The target is the arsenate reductase ArsC from Actinomycetes.

Target sequence: MAKRVPEVLFVCVHNAGRSQMAAALTRHYASTALHIRTGGSDPGSRIQPEVVAAMKDIGLSLDEEFPKPLTDDILAAADVVITMGCGDRCPYLPGKRYEDWPVGDPDGAPAEQVAAIRDDIDHRVRALLTSLLPDQPLPPPRTP

Starting nanobody, numbered sequentially along its chain: EVQLVESGGGLVQAGGSLRLSCVASGIILSKYIMAWYRQPPGNERDWVATIYKDYIGYADSVKGRFTVSRDNAKNTLYLQMNSLEPEDTATYYCWDQLHQIWGQGTLVTVSS

Every structure and binding effect here is computed, not measured.

The binder's Ile33 in CDR1 touches target Phe66, Lys68, Pro69 and Thr71, while its Tyr55 in CDR2 rests against Pro43 and Pro69 and hydrogen-bonds to the Pro67 backbone. What is your verdict on p.Ile33Val with p.Tyr55Met: a help, a hindrance, or neither? A predicted hindrance. The candidate cannot be placed reliably on the target. Shortening one side chain and removing a ring may both cost contact, but their effects cannot be separated.

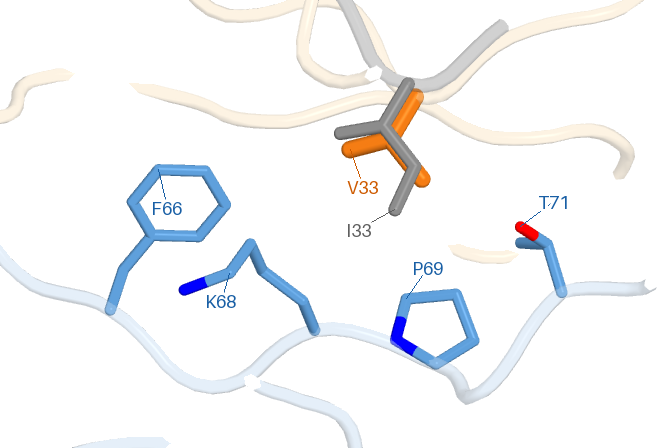
The p.Ile33Val site with target Phe66, Lys68, Pro69 and Thr71, showing the old side chain in gray, the new in orange and the target in blue. Here and below, any dashes link polar atoms that lie close in one sampled model; a bond that most other predictions lack is treated as absent in the text.

Good or bad for binding: p.Tyr55Val alone, replacing that same ring beside the target's prolines? Very bad, the prediction says. Again no dependable arrangement emerges. Aromatic faces stack well on proline, and valine is probably too short to span Pro43 and Pro69.

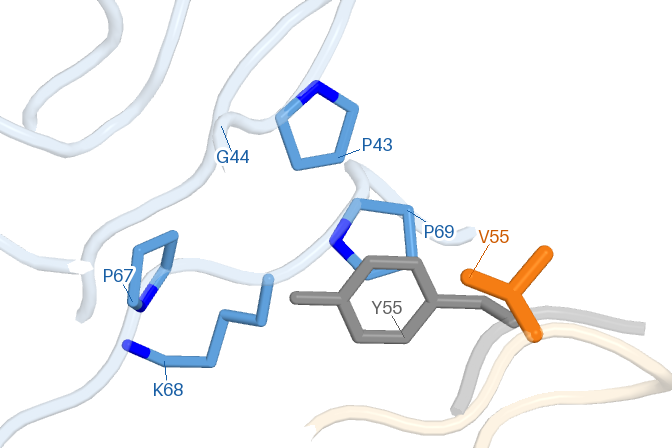
The p.Tyr55Val variant overlaid on the earlier pose, with target Pro43, Pro67 and Pro69.

The binder's Tyr58 in CDR2 only grazes target Ser45. Its Gln97 in CDR3 contacts Lys68 and Ile74 and hydrogen-bonds through its backbone to Arg37. What would you expect from p.Tyr58Asn with p.Gln97Tyr? Much stronger predicted binding, and this becomes the working design. Tyr97 lies against target Arg37, Phe66, Lys68 and Ile74, where a ring can cover both hydrophobic groups and the aliphatic stems of charged residues. Asn58 still only grazes Ser45, so Tyr97 is the likelier contributor, though it is not tested alone.

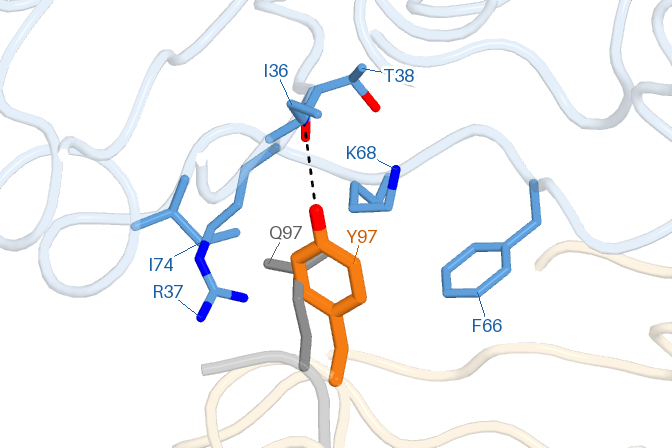
The p.Gln97Tyr site with target Arg37, Phe66, Lys68 and Ile74.

Does p.Ile28Thr with p.Tyr97Pro improve complementarity, given that Ile28 in CDR1 has no lasting target contact and Tyr97 has those just described? No, predicted binding worsens sharply. The complex becomes uncertain. Proline removes the aromatic ring and constrains the CDR3 backbone, a plausible cause, although Thr28 could also disturb its own loop.

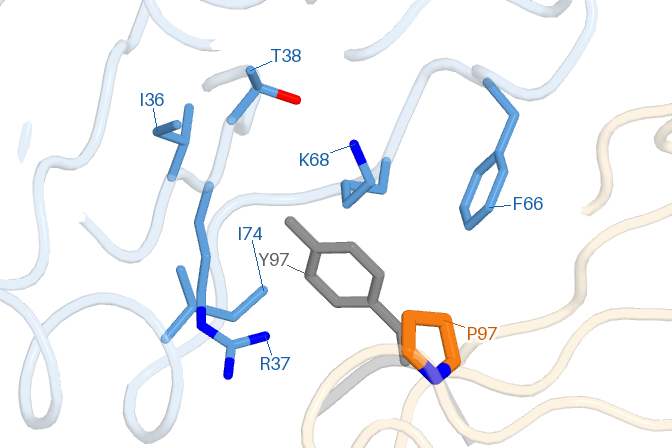
The p.Tyr97Pro variant overlaid on the earlier pose, with target Arg37, Phe66, Lys68 and Ile74.

Gln100 in the binder's CDR3 just brushes target Arg37. Does p.Gln100Arg make a weaker binder? Not weaker but stronger, by prediction, and the working design takes it up. Arg100 forms a salt bridge with target Glu7 and leans on His35. These gains apparently outweigh the nearby positive charge of Arg37 and a lost contact between binder Trp95 and target Phe66.

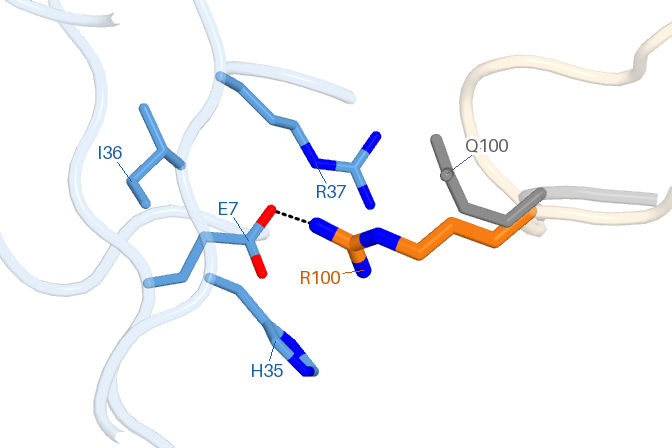
The p.Gln100Arg site with target Glu7, His35 and Arg37.

The binder's Tyr55 now hydrogen-bonds to the backbones of target Gly44 and Pro67, besides touching both flanking prolines. Would p.Tyr55Thr be expected to raise or lower binding? Lower it, most likely. Thr55 keeps no steady contact, and binder Ala35 loses touch with target Phe66. As with valine, reach seems to be the problem, and a hydroxyl on a short side chain does not solve it.

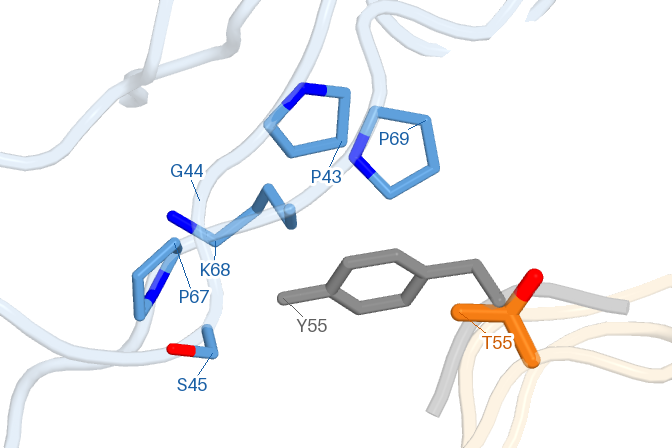
The p.Tyr55Thr site with target Pro43, Gly44, Pro67 and Pro69.

Take the same Tyr55, along with Gly57, which skims target Ser45. Is p.Tyr55Phe with p.Gly57Ala a help, a hindrance, or neither? A computed help, and both substitutions join the working design. Phe55 gives up the hydrogen bonds but nestles against target Pro43, Pro67, Lys68 and Pro69, suggesting that the ring matters more than its hydroxyl. Ala57 still only skims Ser45, yet it might steady CDR2, so the credit cannot be divided.

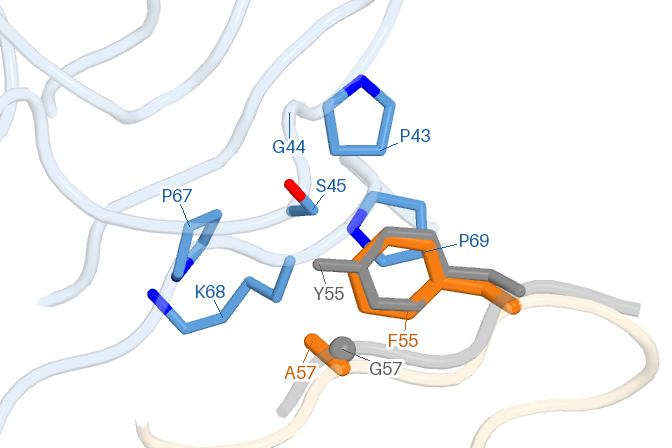
The p.Tyr55Phe and p.Gly57Ala sites with target Pro43, Ser45, Pro67, Lys68 and Pro69.

Good or bad: p.Tyr32Phe, at a CDR1 position that now makes only glancing contact with target Asp73? Neither, as modelled, so Tyr32 stays. Phenylalanine makes the same marginal contact, which suggests that the hydroxyl contributes little.

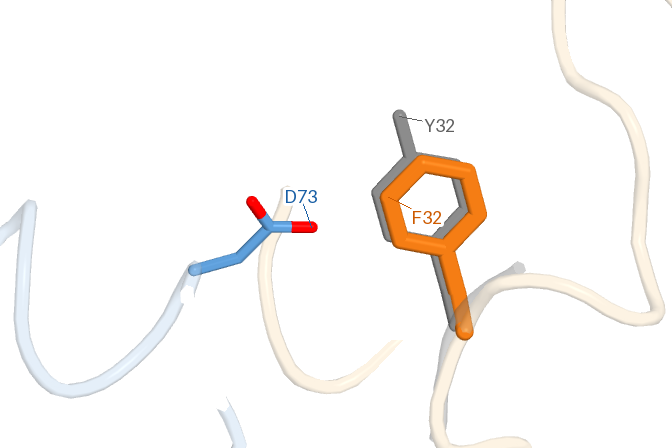
The p.Tyr32Phe site with target Asp73.

Leu98 in CDR3 sits against target Asp73 and Ile74, with a backbone hydrogen bond to Arg37. What should p.Leu98Phe do to binding, if anything? Essentially nothing is predicted, and Leu98 remains. Phe98 preserves those interactions and adds side-chain contact with Arg37 and Ala77. Leucine may already supply what this helix surface rewards.

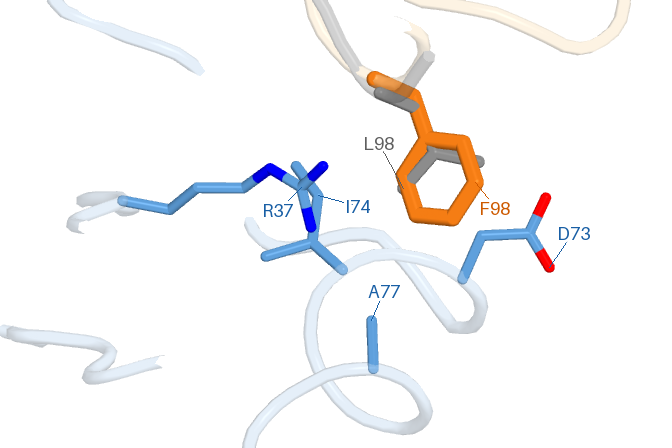
The p.Leu98Phe site with target Arg37, Asp73, Ile74 and Ala77.

In CDR2, Thr50 touches target Phe66, and Tyr52 touches Pro69 and Thr71. Does p.Thr50Arg with p.Tyr52Lys improve the fit? No, computed binding is far worse. No trustworthy placement is found. Two long cations probably suit this largely nonpolar patch poorly, especially with target Lys68 nearby, though either might be chiefly responsible.

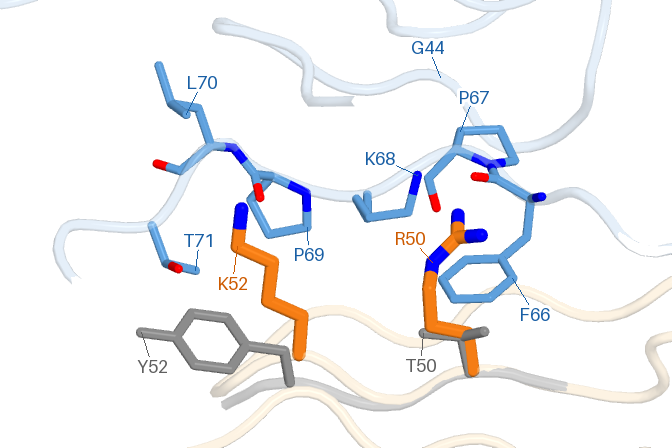
The p.Thr50Arg and p.Tyr52Lys variant overlaid on the earlier pose, with target Phe66, Lys68, Pro69 and Thr71.

The binder's Arg100 pairs with target Glu7 and touches His35. Does reverting it by p.Arg100Gln weaken the binder? Yes, in the prediction. Gln100 merely brushes Arg37, and binder Tyr97 loses contact with target Phe66. Single substitutions in both directions now favor arginine, probably for its salt bridge.

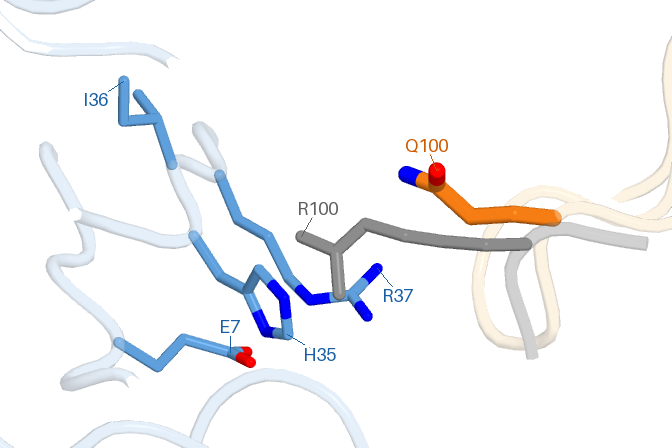
The p.Arg100Gln site with target Glu7, His35 and Arg37.

The binder's Ala35 in CDR1 meets target Phe66, while Asn58 hardly reaches Ser45. Would p.Ala35Trp with p.Asn58Leu raise or lower predicted binding? Lower it, and by a lot. The binder has no well-defined position. Tryptophan likely crowds the space that Phe66 occupies, although Leu58 cannot be cleared of blame.

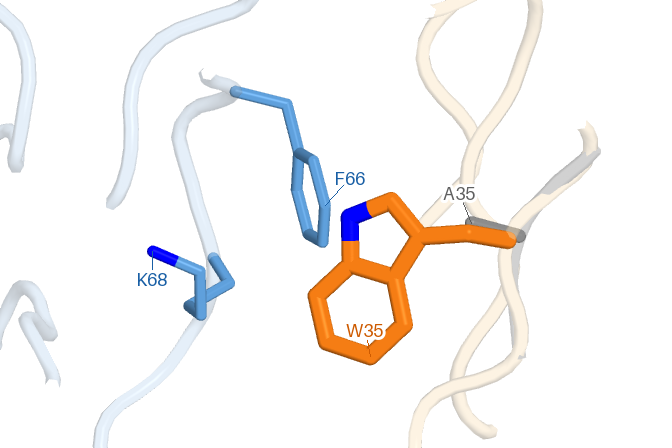
The p.Ala35Trp variant overlaid on the earlier pose, with target Phe66 and Lys68.

Besides its contacts with target Arg37, Phe66, Lys68 and Ile74, Tyr97 now hydrogen-bonds to the Thr38 backbone, while Asn58 remains peripheral. Your verdict on p.Asn58Ala with p.Tyr97Ser? A severe hindrance is predicted. The binder adopts a different pose, in which neither new residue holds on to the target. Both candidates that remove Tyr97 fare badly, consistent with an anchoring ring, though each carries a second substitution.

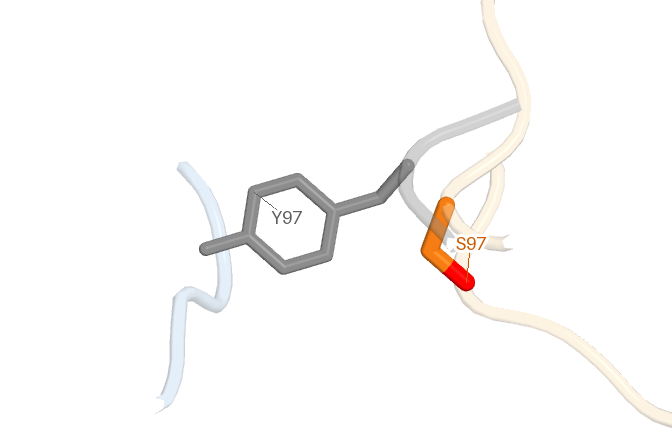
The p.Tyr97Ser site, with the earlier binder overlaid on the new pose and no target residue near enough to draw.

Good or bad: p.Phe55Trp with p.Arg100Asn, replacing the ring on the target's proline patch and the partner of its Glu7? Very bad, as computed. Trp55 touches the same residues as phenylalanine, but Asn100 makes no lasting contact, and binder Ala35 and Tyr97 both lose target Phe66. The missing salt bridge probably explains part of the drop, and the larger ring may add to it.

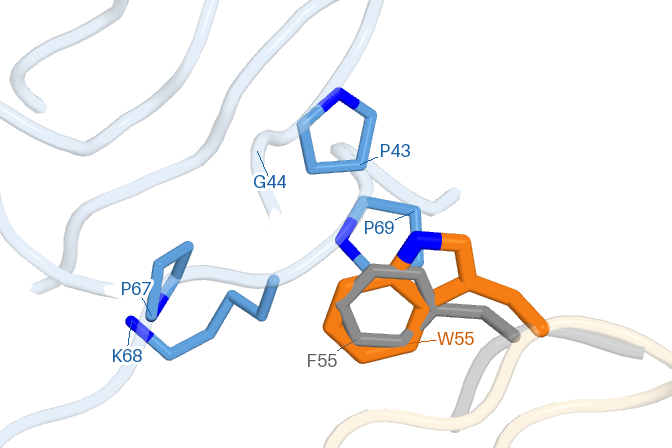
The p.Phe55Trp site with target Pro43, Pro67, Lys68 and Pro69.

Starting from those same two residues and contacts, what would you expect of p.Phe55Tyr with p.Arg100Tyr? Much weaker predicted binding. Tyr55 regains its hydrogen bonds to the target's Gly44 and Pro67 backbones but no longer touches Lys68. Tyr100 rests on Arg37 without engaging Glu7 or His35. Evidently these new contacts do not replace the lost ones, though the share of each substitution is unknown.

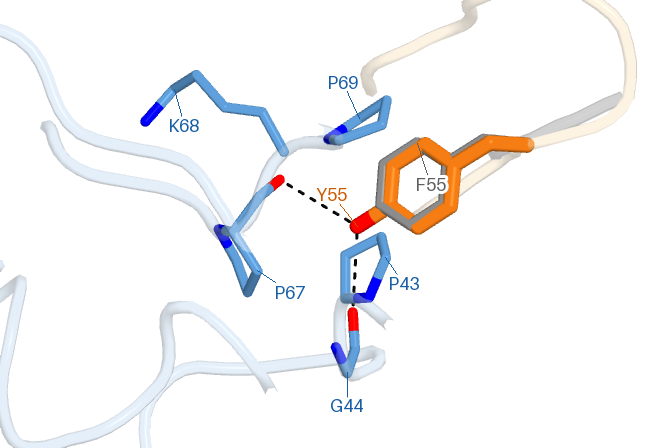
The p.Phe55Tyr site with target Pro43, Gly44, Pro67 and Pro69.

The binder's Tyr52 covers target Pro69 and Thr71, and its Leu98 covers Asp73 and Ile74. Does p.Tyr52Ser with p.Leu98His improve complementarity? No, modelled binding falls steeply. The complex cannot be predicted with confidence. Serine removes a ring and histidine puts a polar group where leucine and phenylalanine both serve, so lost nonpolar contact at either site is plausible.

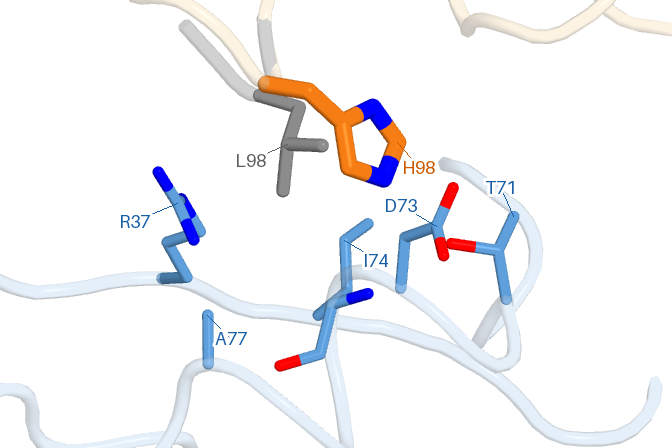
The p.Leu98His variant overlaid on the earlier pose, with target Arg37, Asp73 and Ile74.

Tyr32 lies at the fringe of target Asp73. Does p.Tyr32Arg make a weaker binder? Yes, a far weaker one by prediction. Arg32 does form a salt bridge with Asp73, while binder Leu98 loses contact with target Ile74. These contacts hardly explain so large a drop. Since tyrosine and phenylalanine perform alike, a ring here may support the binder's loops.

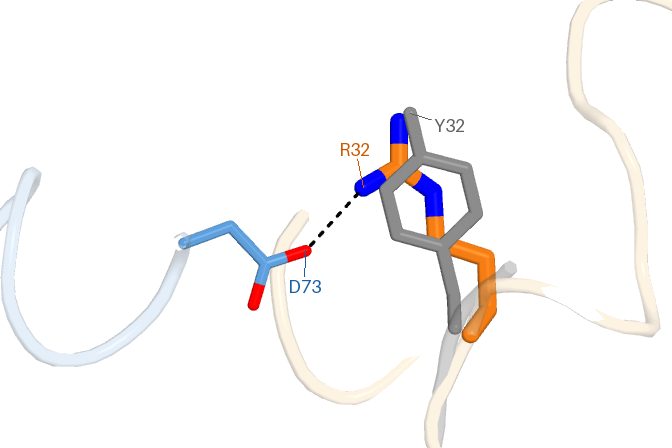
The p.Tyr32Arg site with target Asp73.

The best design overall carries p.Tyr55Phe, p.Gly57Ala, p.Tyr58Asn, p.Gln97Tyr and p.Gln100Arg. It is predicted to bind far better than the starting nanobody, with a confidently modelled interface.

Its sequence is: EVQLVESGGGLVQAGGSLRLSCVASGIILSKYIMAWYRQPPGNERDWVATIYKDFIANADSVKGRFTVSRDNAKNTLYLQMNSLEPEDTATYYCWDYLHRIWGQGTLVTVSS

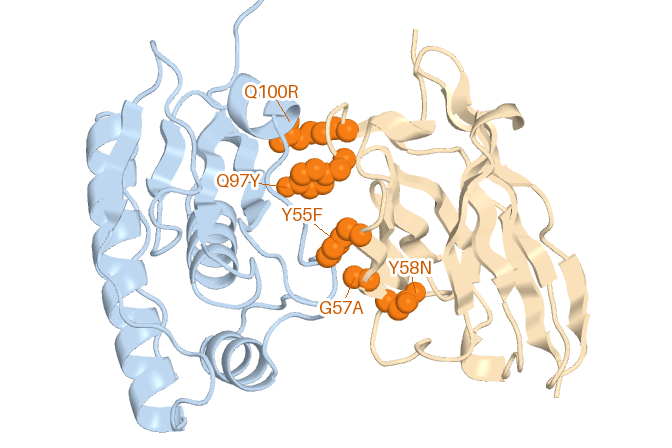
The final complex, with the target pale blue, the binder pale orange and side chains that differ from the start as orange spheres.

So what does this target want? The predictions favor nonpolar cover for its stretch from Phe66 to Ile74. Binder Ile33, Ala35, Tyr37, Trp47, Thr50 and Tyr97 surround target Phe66, with Tyr97 also reaching Arg37, Lys68 and Ile74. The target's prolines appear to suit aromatic rings at binder positions 52 and 55, and its helix accepts leucine or phenylalanine at 98. Arginine is favored at 100, opposite target Glu7. The framework adds backbone-directed hydrogen bonds from Tyr37 and Trp47 to target Glu64 and Asp63, and a salt bridge from Asp60 to target Arg46, though none of these is varied.

The predictions argue against short side chains at binder position 55, arginine in place of the ring at 32, and giving up Arg100. Less certainly, because the substitutions come in pairs, they disfavor removing the rings at 52 and 97, bulk at 35, positive charge at 50 and 52, and histidine at 98. An added contact, even a salt bridge, is no guarantee of better predicted binding.